How does an antibody grip a surface where oily side chains lie beside acidic ones? Burying leucine and methionine is generally favorable, but taking water away from a carboxylate is costly unless a polar partner replaces it. This site on a SnoaL-like domain-containing protein poses both problems at once.

The target sequence is: MNLSQKQIAVRFLELAAAGEVDEAYSNYTAPNFKHHNPYYAGDTTSLREGMRESAIETPNKVFDVQHVIEEGDLVAVHSKLEMQMNGLTTLAVVHICRFEKGKIAEFWDIGQVQPDPLVNESGMF

The starting antibody Fv, numbered sequentially along each chain, is: VH: QITLKESGPTLVKPTQTLTLTCTFSGFPSSIDHLQVSWIRQPPGKALEWLASIFGPDRNVNNPSLKSRLTVTKDTSKNQVVLTMTNMDPVDTATYYCARILILFWGIVGFYIWGQGTLVTVSS VL: DIQMTQSPSSLSTSVGDRVTITCRASQDIGYGLAWYQQKPGKAPKLLIYAANLLYSGVASRFSGSGSGTDFTFTISSLQPEDVATYFCQQTFSVPYTFGQGTKLEIK

Here is the predicted structure of the unmutated complex.
Amino acid sequence: MNLSQKQIAVRFLELAAAGEVDEAYSNYTAPNFKHHNPYYAGDTTSLREGMRESAIETPNKVFDVQHVIEEGDLVAVHSKLEMQMNGLTTLAVVHICRFEKGKIAEFWDIGQVQPDPLVNESGMF
Amino acid sequence: QITLKESGPTLVKPTQTLTLTCTFSGFPSSIDHLQVSWIRQPPGKALEWLASIFGPDRNVNNPSLKSRLTVTKDTSKNQVVLTMTNMDPVDTATYYCARILILFWGIVGFYIWGQGTLVTVSS
Amino acid sequence: DIQMTQSPSSLSTSVGDRVTITCRASQDIGYGLAWYQQKPGKAPKLLIYAANLLYSGVASRFSGSGSGTDFTFTISSLQPEDVATYFCQQTFSVPYTFGQGTKLEIK
């Protein structure tokens, strides 16, 4: 089945959040995968291993896609991420994927933790 | 369950080089991409972060000790090795290896620690 | 380097009492603060991260608050097993720096 860039970006993120990290990376990333998370080395595998550790430490994440935007070879995915560590932690997250030949070749992530109390009566979503 | 254990000499003379080994167990994969830090605690004093190794070959050292510290990985033995040159009595401390937990939006903290090893530097 | 100043240096109180420990950063570190418990001869144990979030498996009597430069750690009702040294750590930037610790004892 051939997926669009939007579908690939969403599928990759859903698999990673569900802890299926090997499936996510093997199916949907380019060999020259590059990422811009400031907490991991910029090589092709360090973020992948970080995601594996995150899946072990915070299982059962809820990843709820809000908006998907595509322009050219870029896809941005805006999502609500819920995690349980000792109570619920909610984040608004944006992932940007740049595609080459139907695979994710470059990846950015940006996040904002939802505060308690939430001053904005419209919420974050 | 992931565990860490420090090993090495407990007594070192001034000017000697200290070599400590952090051994990992319980990992599902190679340690090549694991983030490991060395932290020490002089008796009765605050903890001091020494260095971290990232990915295959990225080191970040505490600037105050930068020229004295080398951290390397030996993936065939599941080990990370700290080398610290020109030891002095002020370097007497318990030395820990530890792992930092990083979540998407930032650093959580050092969530796994070895038991620590006391290194005494005296003549 | 970001200096972490912790107070008090020691505290003696009774089982069931509320315990409060403070930590001050020499510059704004946002929410980048962790709290640890260390018992004699043992490695530190992570309790609180991001200033106010409880780490997995940590008892609910522990809590943290604050942001920027001023932070507070609280034990709502002291238990006998809480005798330890407690210290903060800024996670904002390298070099990571720690408070000197607060030694907590029971009267």

Every structure and binding outcome here comes from computation, not experiment. Each candidate is compared with the parent sequence, meaning the best design so far.

Would heavy-chain R99->K/heavy-chain W105->V/light-chain Y49->H make a stronger or a weaker binder?

Stronger, by prediction, and it becomes the parent sequence. In CDR-H3, lysine keeps arginine's salt bridge to target E53, while valine touches target L91 and G111 where tryptophan covered M83, L91 and V113. The light-chain framework histidine rests on target M85, as tyrosine did. Since the mutations arrive together, this candidate cannot show which helps.

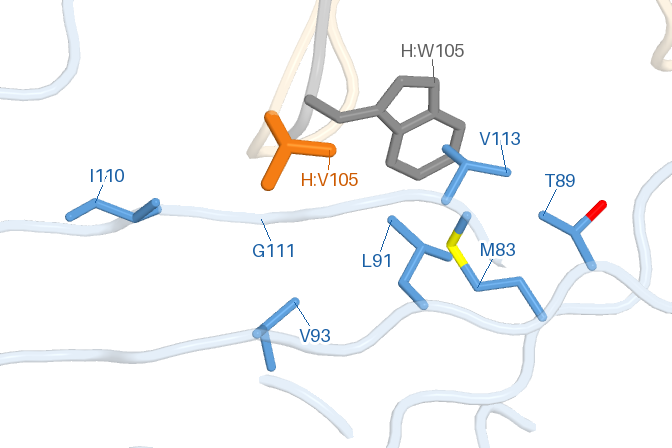
Heavy-chain W105->V, with the old side chain gray, the new one orange, and target residues including M83, L91, G111 and V113 blue. The close-ups each come from a single predicted structure, whose polar contacts are dashed; a bond that most other predictions lack is treated as absent in the text.

Up, down or flat: where does predicted binding go after heavy-chain V105->W?

Flat, so the parent sequence keeps valine. Tryptophan regains target M83 and V113, but neighboring heavy-chain F104 trades target M51 and a backbone hydrogen bond to N37 for contact with L91 and V93. The gains and losses may cancel.

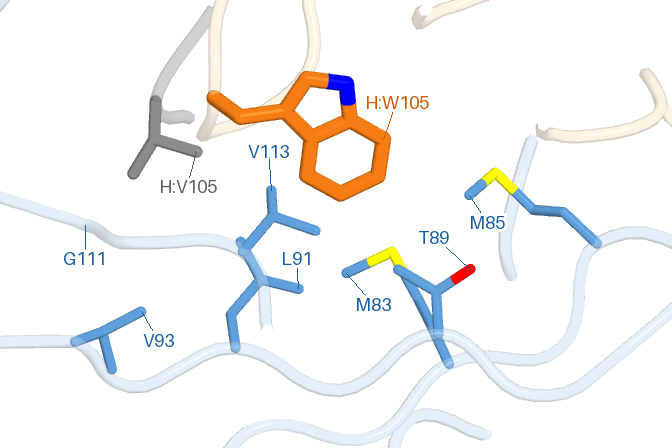
Heavy-chain V105->W near target M83, L91, V93 and V113.

What is the binding verdict on heavy-chain G106->F?

Favorable: modelled binding is stronger, and the mutation is kept. This CDR-H3 glycine only grazes target Y39, whereas phenylalanine lies against target M83, L91 and V113. Covering that hydrophobic patch, which tryptophan previously reached from the adjacent position, probably explains the gain.

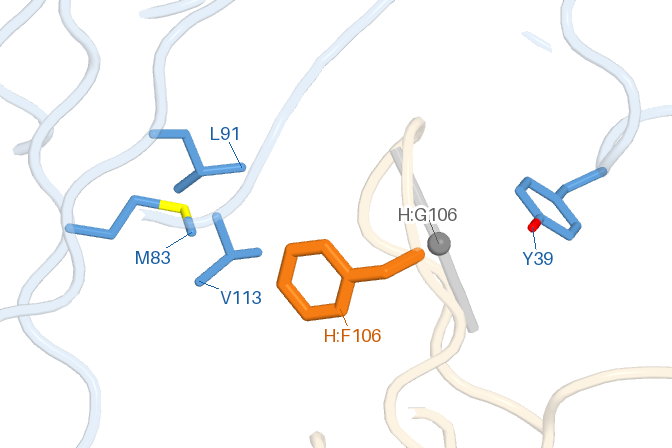
Heavy-chain G106->F with target Y39, M83, L91 and V113.

True or false: heavy-chain K99->R changes binding very little?

False; predicted binding deteriorates, and lysine stays. Both residues form a salt bridge with target E53, and the arginine candidate even adds a contact between light-chain Y31 and target P115. The contacts do not explain the preference.

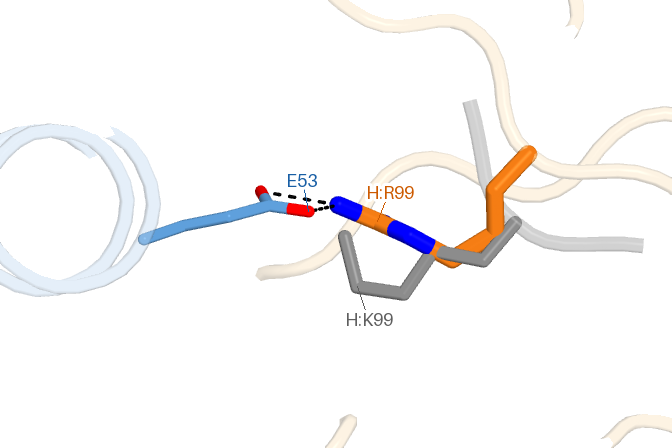
Heavy-chain K99->R beside target E53.

With heavy-chain F106 in place, would heavy-chain V105->W bind more strongly or more weakly?

More strongly, the prediction says, and tryptophan is carried forward. Valine reaches only target I110 and G111; the indole adds L81, L91, V93 and D109 along the target's strands. Heavy-chain F104 also gains a backbone hydrogen bond to target Y40. The same mutation was neutral earlier, so context matters: heavy-chain F106 plausibly occupies tryptophan's former patch and steers it into a better seat.

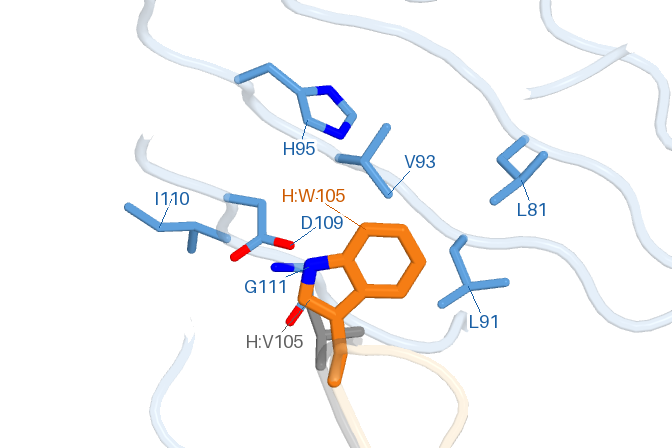
Heavy-chain V105->W among target L81, L91, V93, D109, I110 and G111.

Does heavy-chain D32->S send binding up, send it down or leave it flat?

Computed binding is flat, and aspartate remains. Neither residue at this CDR-H1 position makes lasting contact with the target, which is probably why removing the charge matters little.

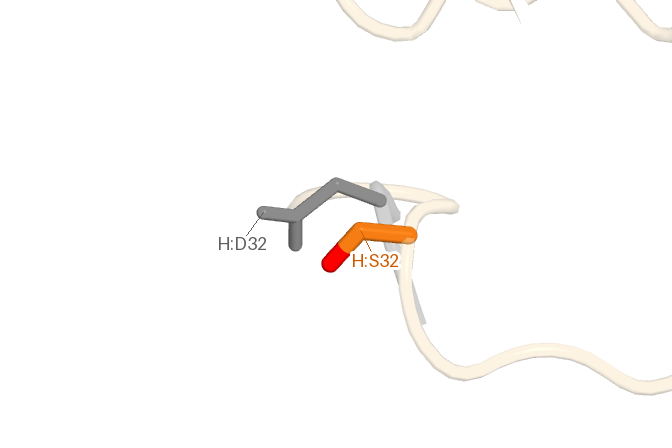
Heavy-chain D32->S, with no target residue near enough to draw.

What is the verdict on light-chain H49->Y?

Favorable, with stronger predicted binding, so the original tyrosine rejoins the parent sequence. Both rings touch target M85, but now light-chain Y55 does too, while heavy-chain F106 releases target M83 and M85. Aromatic faces suit methionine's polarizable sulfur, and the paired tyrosines may cradle it better.

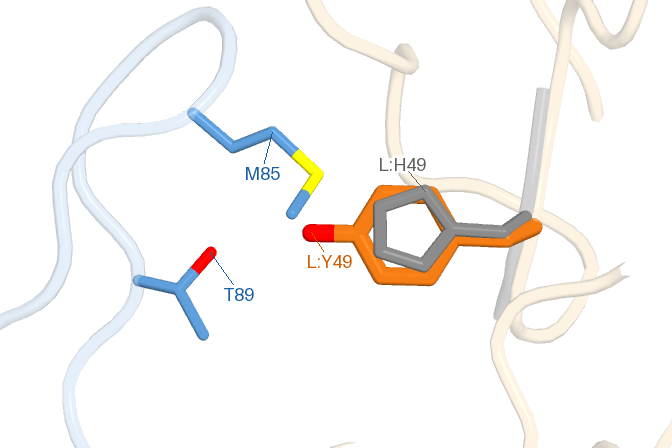
Light-chain H49->Y with target M85 and T89.

Is it true that light-chain Y49->D makes little difference?

No; modelled binding deteriorates sharply, and tyrosine stays. Aspartate scarcely reaches target M85, and light-chain Y55 loses its hold there too. The hydrogen bond from heavy-chain Q35 to the backbone of target Y39 also disappears. A short, charged group seems a poor substitute for a ring against methionine.

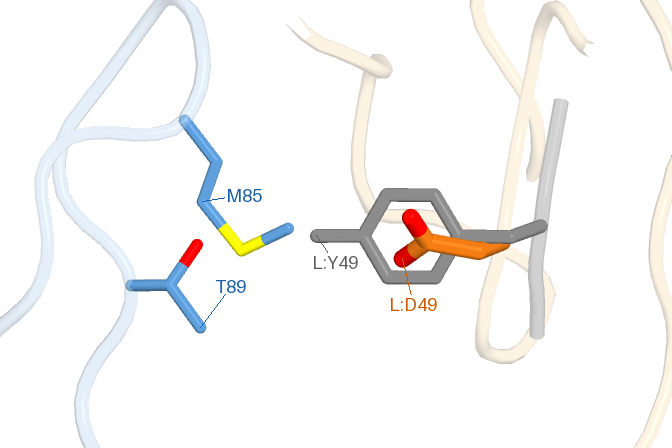
Light-chain Y49->D with target M85 and T89.

Would heavy-chain L101->F be a stronger or a weaker candidate?

Far weaker, as computed, and it is dropped. This CDR-H3 leucine lies against target E53 and E57; phenylalanine keeps both and adds target S54 and M85. The contacts alone do not explain the loss, though a rigid ring may fit this space awkwardly.

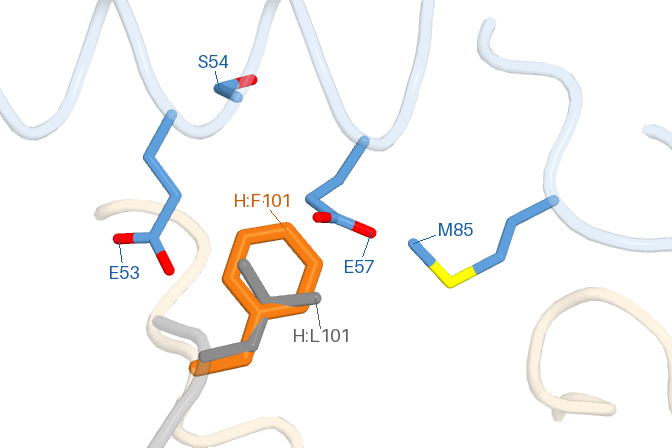
Heavy-chain L101->F near target E53, S54, E57 and M85.

Up, down or flat: binding after heavy-chain L101->V?

Far down in the prediction, so leucine remains. Valine loses target E53 and only brushes E57. The binder shifts, and although heavy-chain F104 finds new contacts, its backbone hydrogen bond to target N37 breaks, as does that from heavy-chain I102 to target Y40. With larger and smaller replacements both faring badly, leucine's particular shape appears to matter.

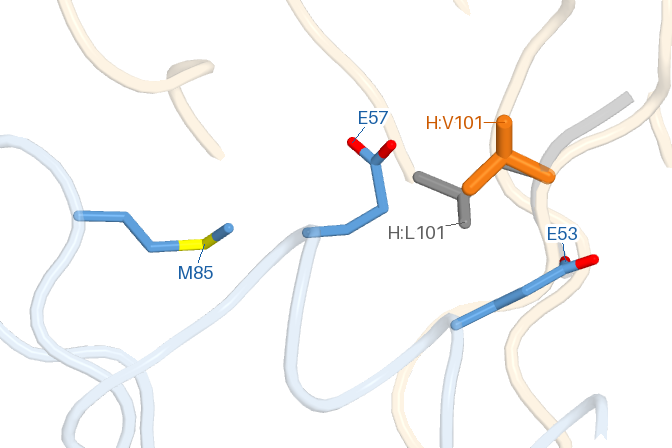
Heavy-chain L101->V near target E53, E57 and M85.

How does the verdict fall on light-chain Y55->H?

Unfavorably: weaker binding is expected, and the parent sequence stands. This CDR-L2 tyrosine hydrogen-bonds to target E57, leans on M85 and makes a backbone hydrogen bond to N86. Histidine retains only a faint touch on target N86, perhaps because its smaller ring cannot span the methionine and the glutamate.

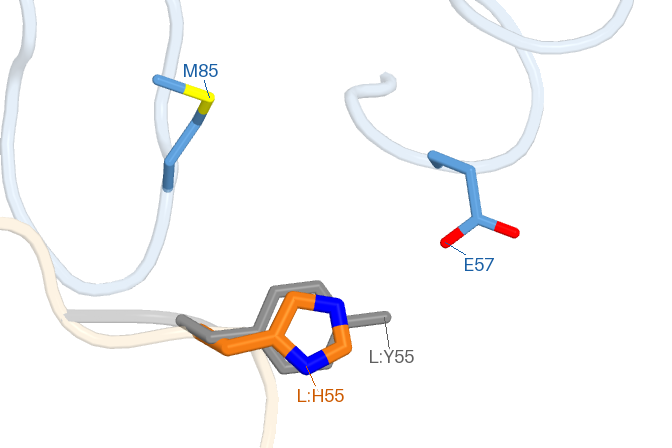
Light-chain Y55->H with target E57 and M85.

True or false: light-chain Y55->S leaves binding much as it is?

False; predicted binding falls steeply, and serine is discarded. The same tyrosine interactions vanish, and this time the binder shifts as well. Serine has a hydroxyl, but presumably needs the missing ring to carry it to target E57 and to cover M85.

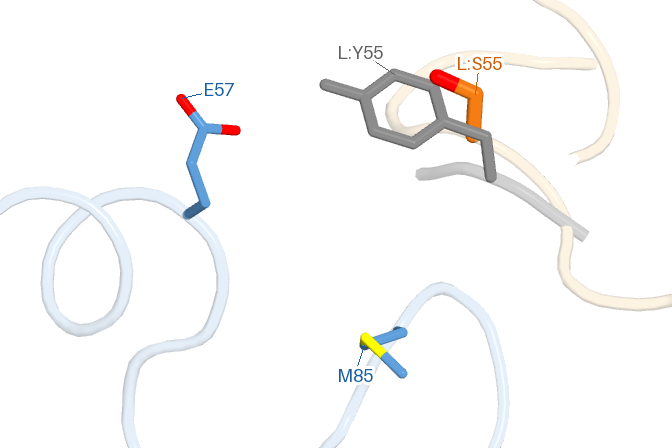
Light-chain Y55->S with target E57 and M85.

Would heavy-chain W105->G strengthen or weaken binding?

It weakens modelled binding greatly, so tryptophan stays. Glycine gives up the broad contact with the target's strands and merely skims target N37 and Y39. Heavy-chain F104 picks up target L81 and V93 but loses its backbone hydrogen bonds to N37 and Y40, as though it abandons its own place to fill the vacancy.

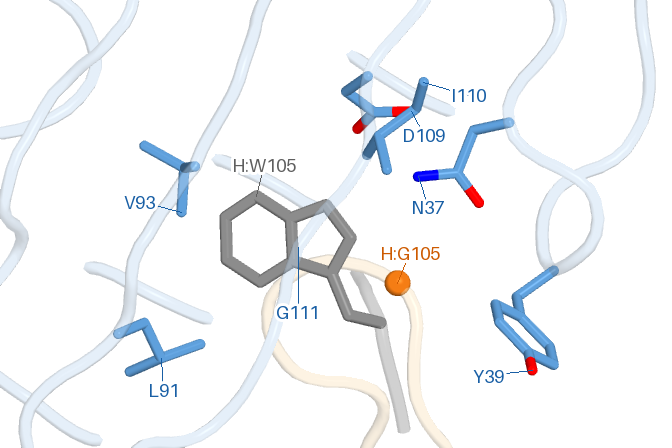
Heavy-chain W105->G with target residues including N37, Y39, L91 and V93.

Is binding up, down or flat after heavy-chain F54->H?

Down, by computation, and the mutation is not kept. The CDR-H2 phenylalanine has no persistent target contact, while histidine meets target Y40 and S46 with the antibody docked differently. Phenylalanine may support the parent's arrangement indirectly, but the contacts leave the cause open.

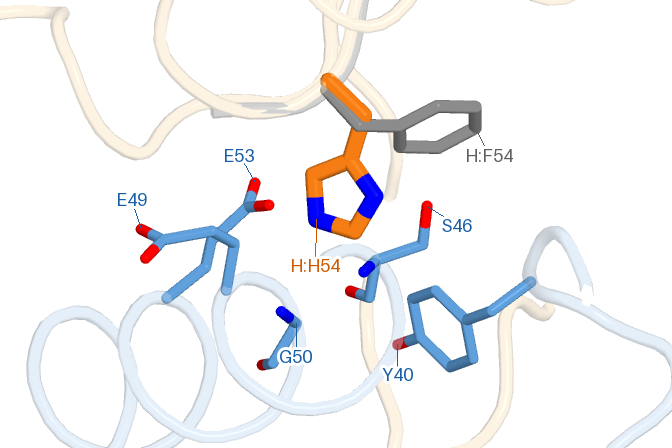
Heavy-chain F54->H, with the old binder overlaid on the new pose, near target Y40, S46, E49 and E53.

What is the binding verdict on light-chain Y49->R?

Very unfavorable: predicted binding is much weaker, and tyrosine is retained. Arginine exchanges firm contact with target M85 for glancing touches on E57, T58 and M85. The binder shifts, and heavy-chain I102 and F104 lose their backbone hydrogen bonds to target Y40. Despite the nearby glutamate, this position seems to prefer an aromatic ring to either charge.

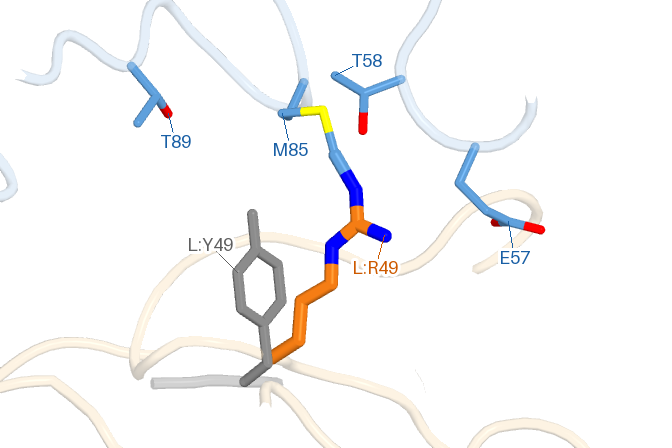
Light-chain Y49->R near target E57, T58, M85 and T89.

True or false: heavy-chain I102->M/heavy-chain L103->Y/light-chain S56->R has little effect?

False; computed binding deteriorates greatly, and none of these mutations is kept. Methionine preserves isoleucine's contacts with target Y39 and Y40, and tyrosine adds target T58 and M85 to leucine's contact with S54. Arginine loses serine's contact with target M85, and heavy-chain Q35 loses its hydrogen bond to target Y39. Crowding around target M85 is possible, but no single mutation can be blamed.

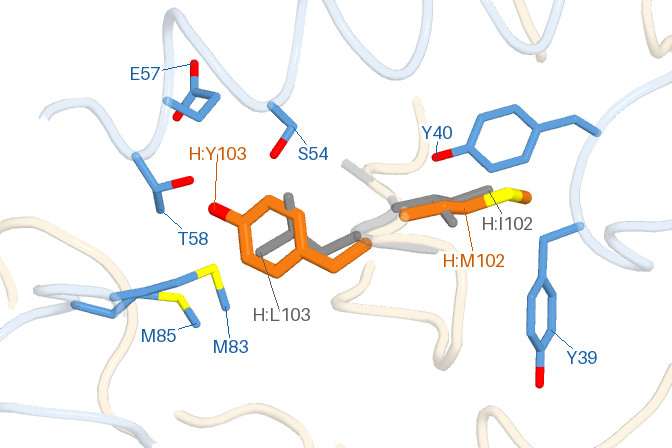
Heavy-chain I102->M/L103->Y near target Y39, Y40, S54, T58 and M85.

Would heavy-chain K99->R/F104->V/W105->L make a stronger or a weaker binder?

Weaker, by prediction, so the parent sequence is unchanged. Arginine keeps the salt bridge. Valine preserves the backbone hydrogen bonds and contact with target M51, but loses the ring's packing against Y40, L47, G50 and S54. Leucine, unlike tryptophan, misses target L81 and I110, and target E57 loses its contacts with heavy-chain Y111 and light-chain Y55. Reduced packing may contribute, although arginine alone was already unfavorable in an earlier parent sequence.

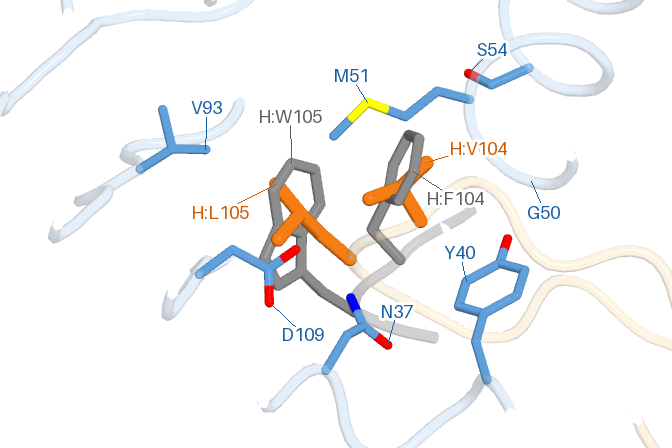
Heavy-chain F104->V/W105->L near target N37, Y40, M51, V93 and D109.

Which design comes out best overall?

It is the one carrying heavy-chain R99->K/G106->F, with heavy-chain W105 and light-chain Y49 restored: VH: QITLKESGPTLVKPTQTLTLTCTFSGFPSSIDHLQVSWIRQPPGKALEWLASIFGPDRNVNNPSLKSRLTVTKDTSKNQVVLTMTNMDPVDTATYYCAKILILFWFIVGFYIWGQGTLVTVSS VL: DIQMTQSPSSLSTSVGDRVTITCRASQDIGYGLAWYQQKPGKAPKLLIYAANLLYSGVASRFSGSGSGTDFTFTISSLQPEDVATYFCQQTFSVPYTFGQGTKLEIK

It is predicted to bind far better than the starting design, and its interface is modelled with confidence.

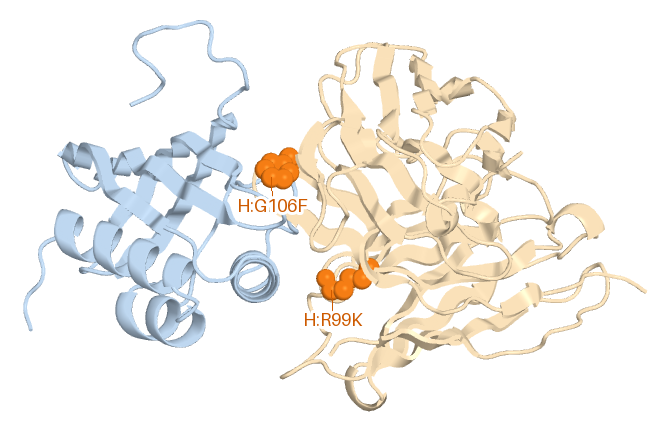
The whole final complex, with the target pale blue, the binder pale orange and side chains that differ from the start as orange spheres.

What does this target want from a binder?

The predictions favor an aromatic stretch in CDR-H3: heavy-chain F104 against the target helix around M51, heavy-chain W105 across the target's strands, and heavy-chain F106 beside target V113. Backbone hydrogen bonds from heavy-chain I102 and F104 tie this stretch to the target loop bearing N37 and Y40. At the acidic edge, they favor lysine over arginine at heavy-chain position 99, facing target E53, and leucine at heavy-chain position 101. Light-chain Y49 and Y55 are the preferred partners for target M85, with the latter also hydrogen-bonding to target E57.

They disfavor charge at light-chain position 49, smaller residues at light-chain position 55, phenylalanine or valine at heavy-chain position 101, histidine at heavy-chain position 54, and shrinking heavy-chain W105 once F106 is beside it. Added contacts alone do not assure better predicted binding; a side chain also has to suit its neighbors.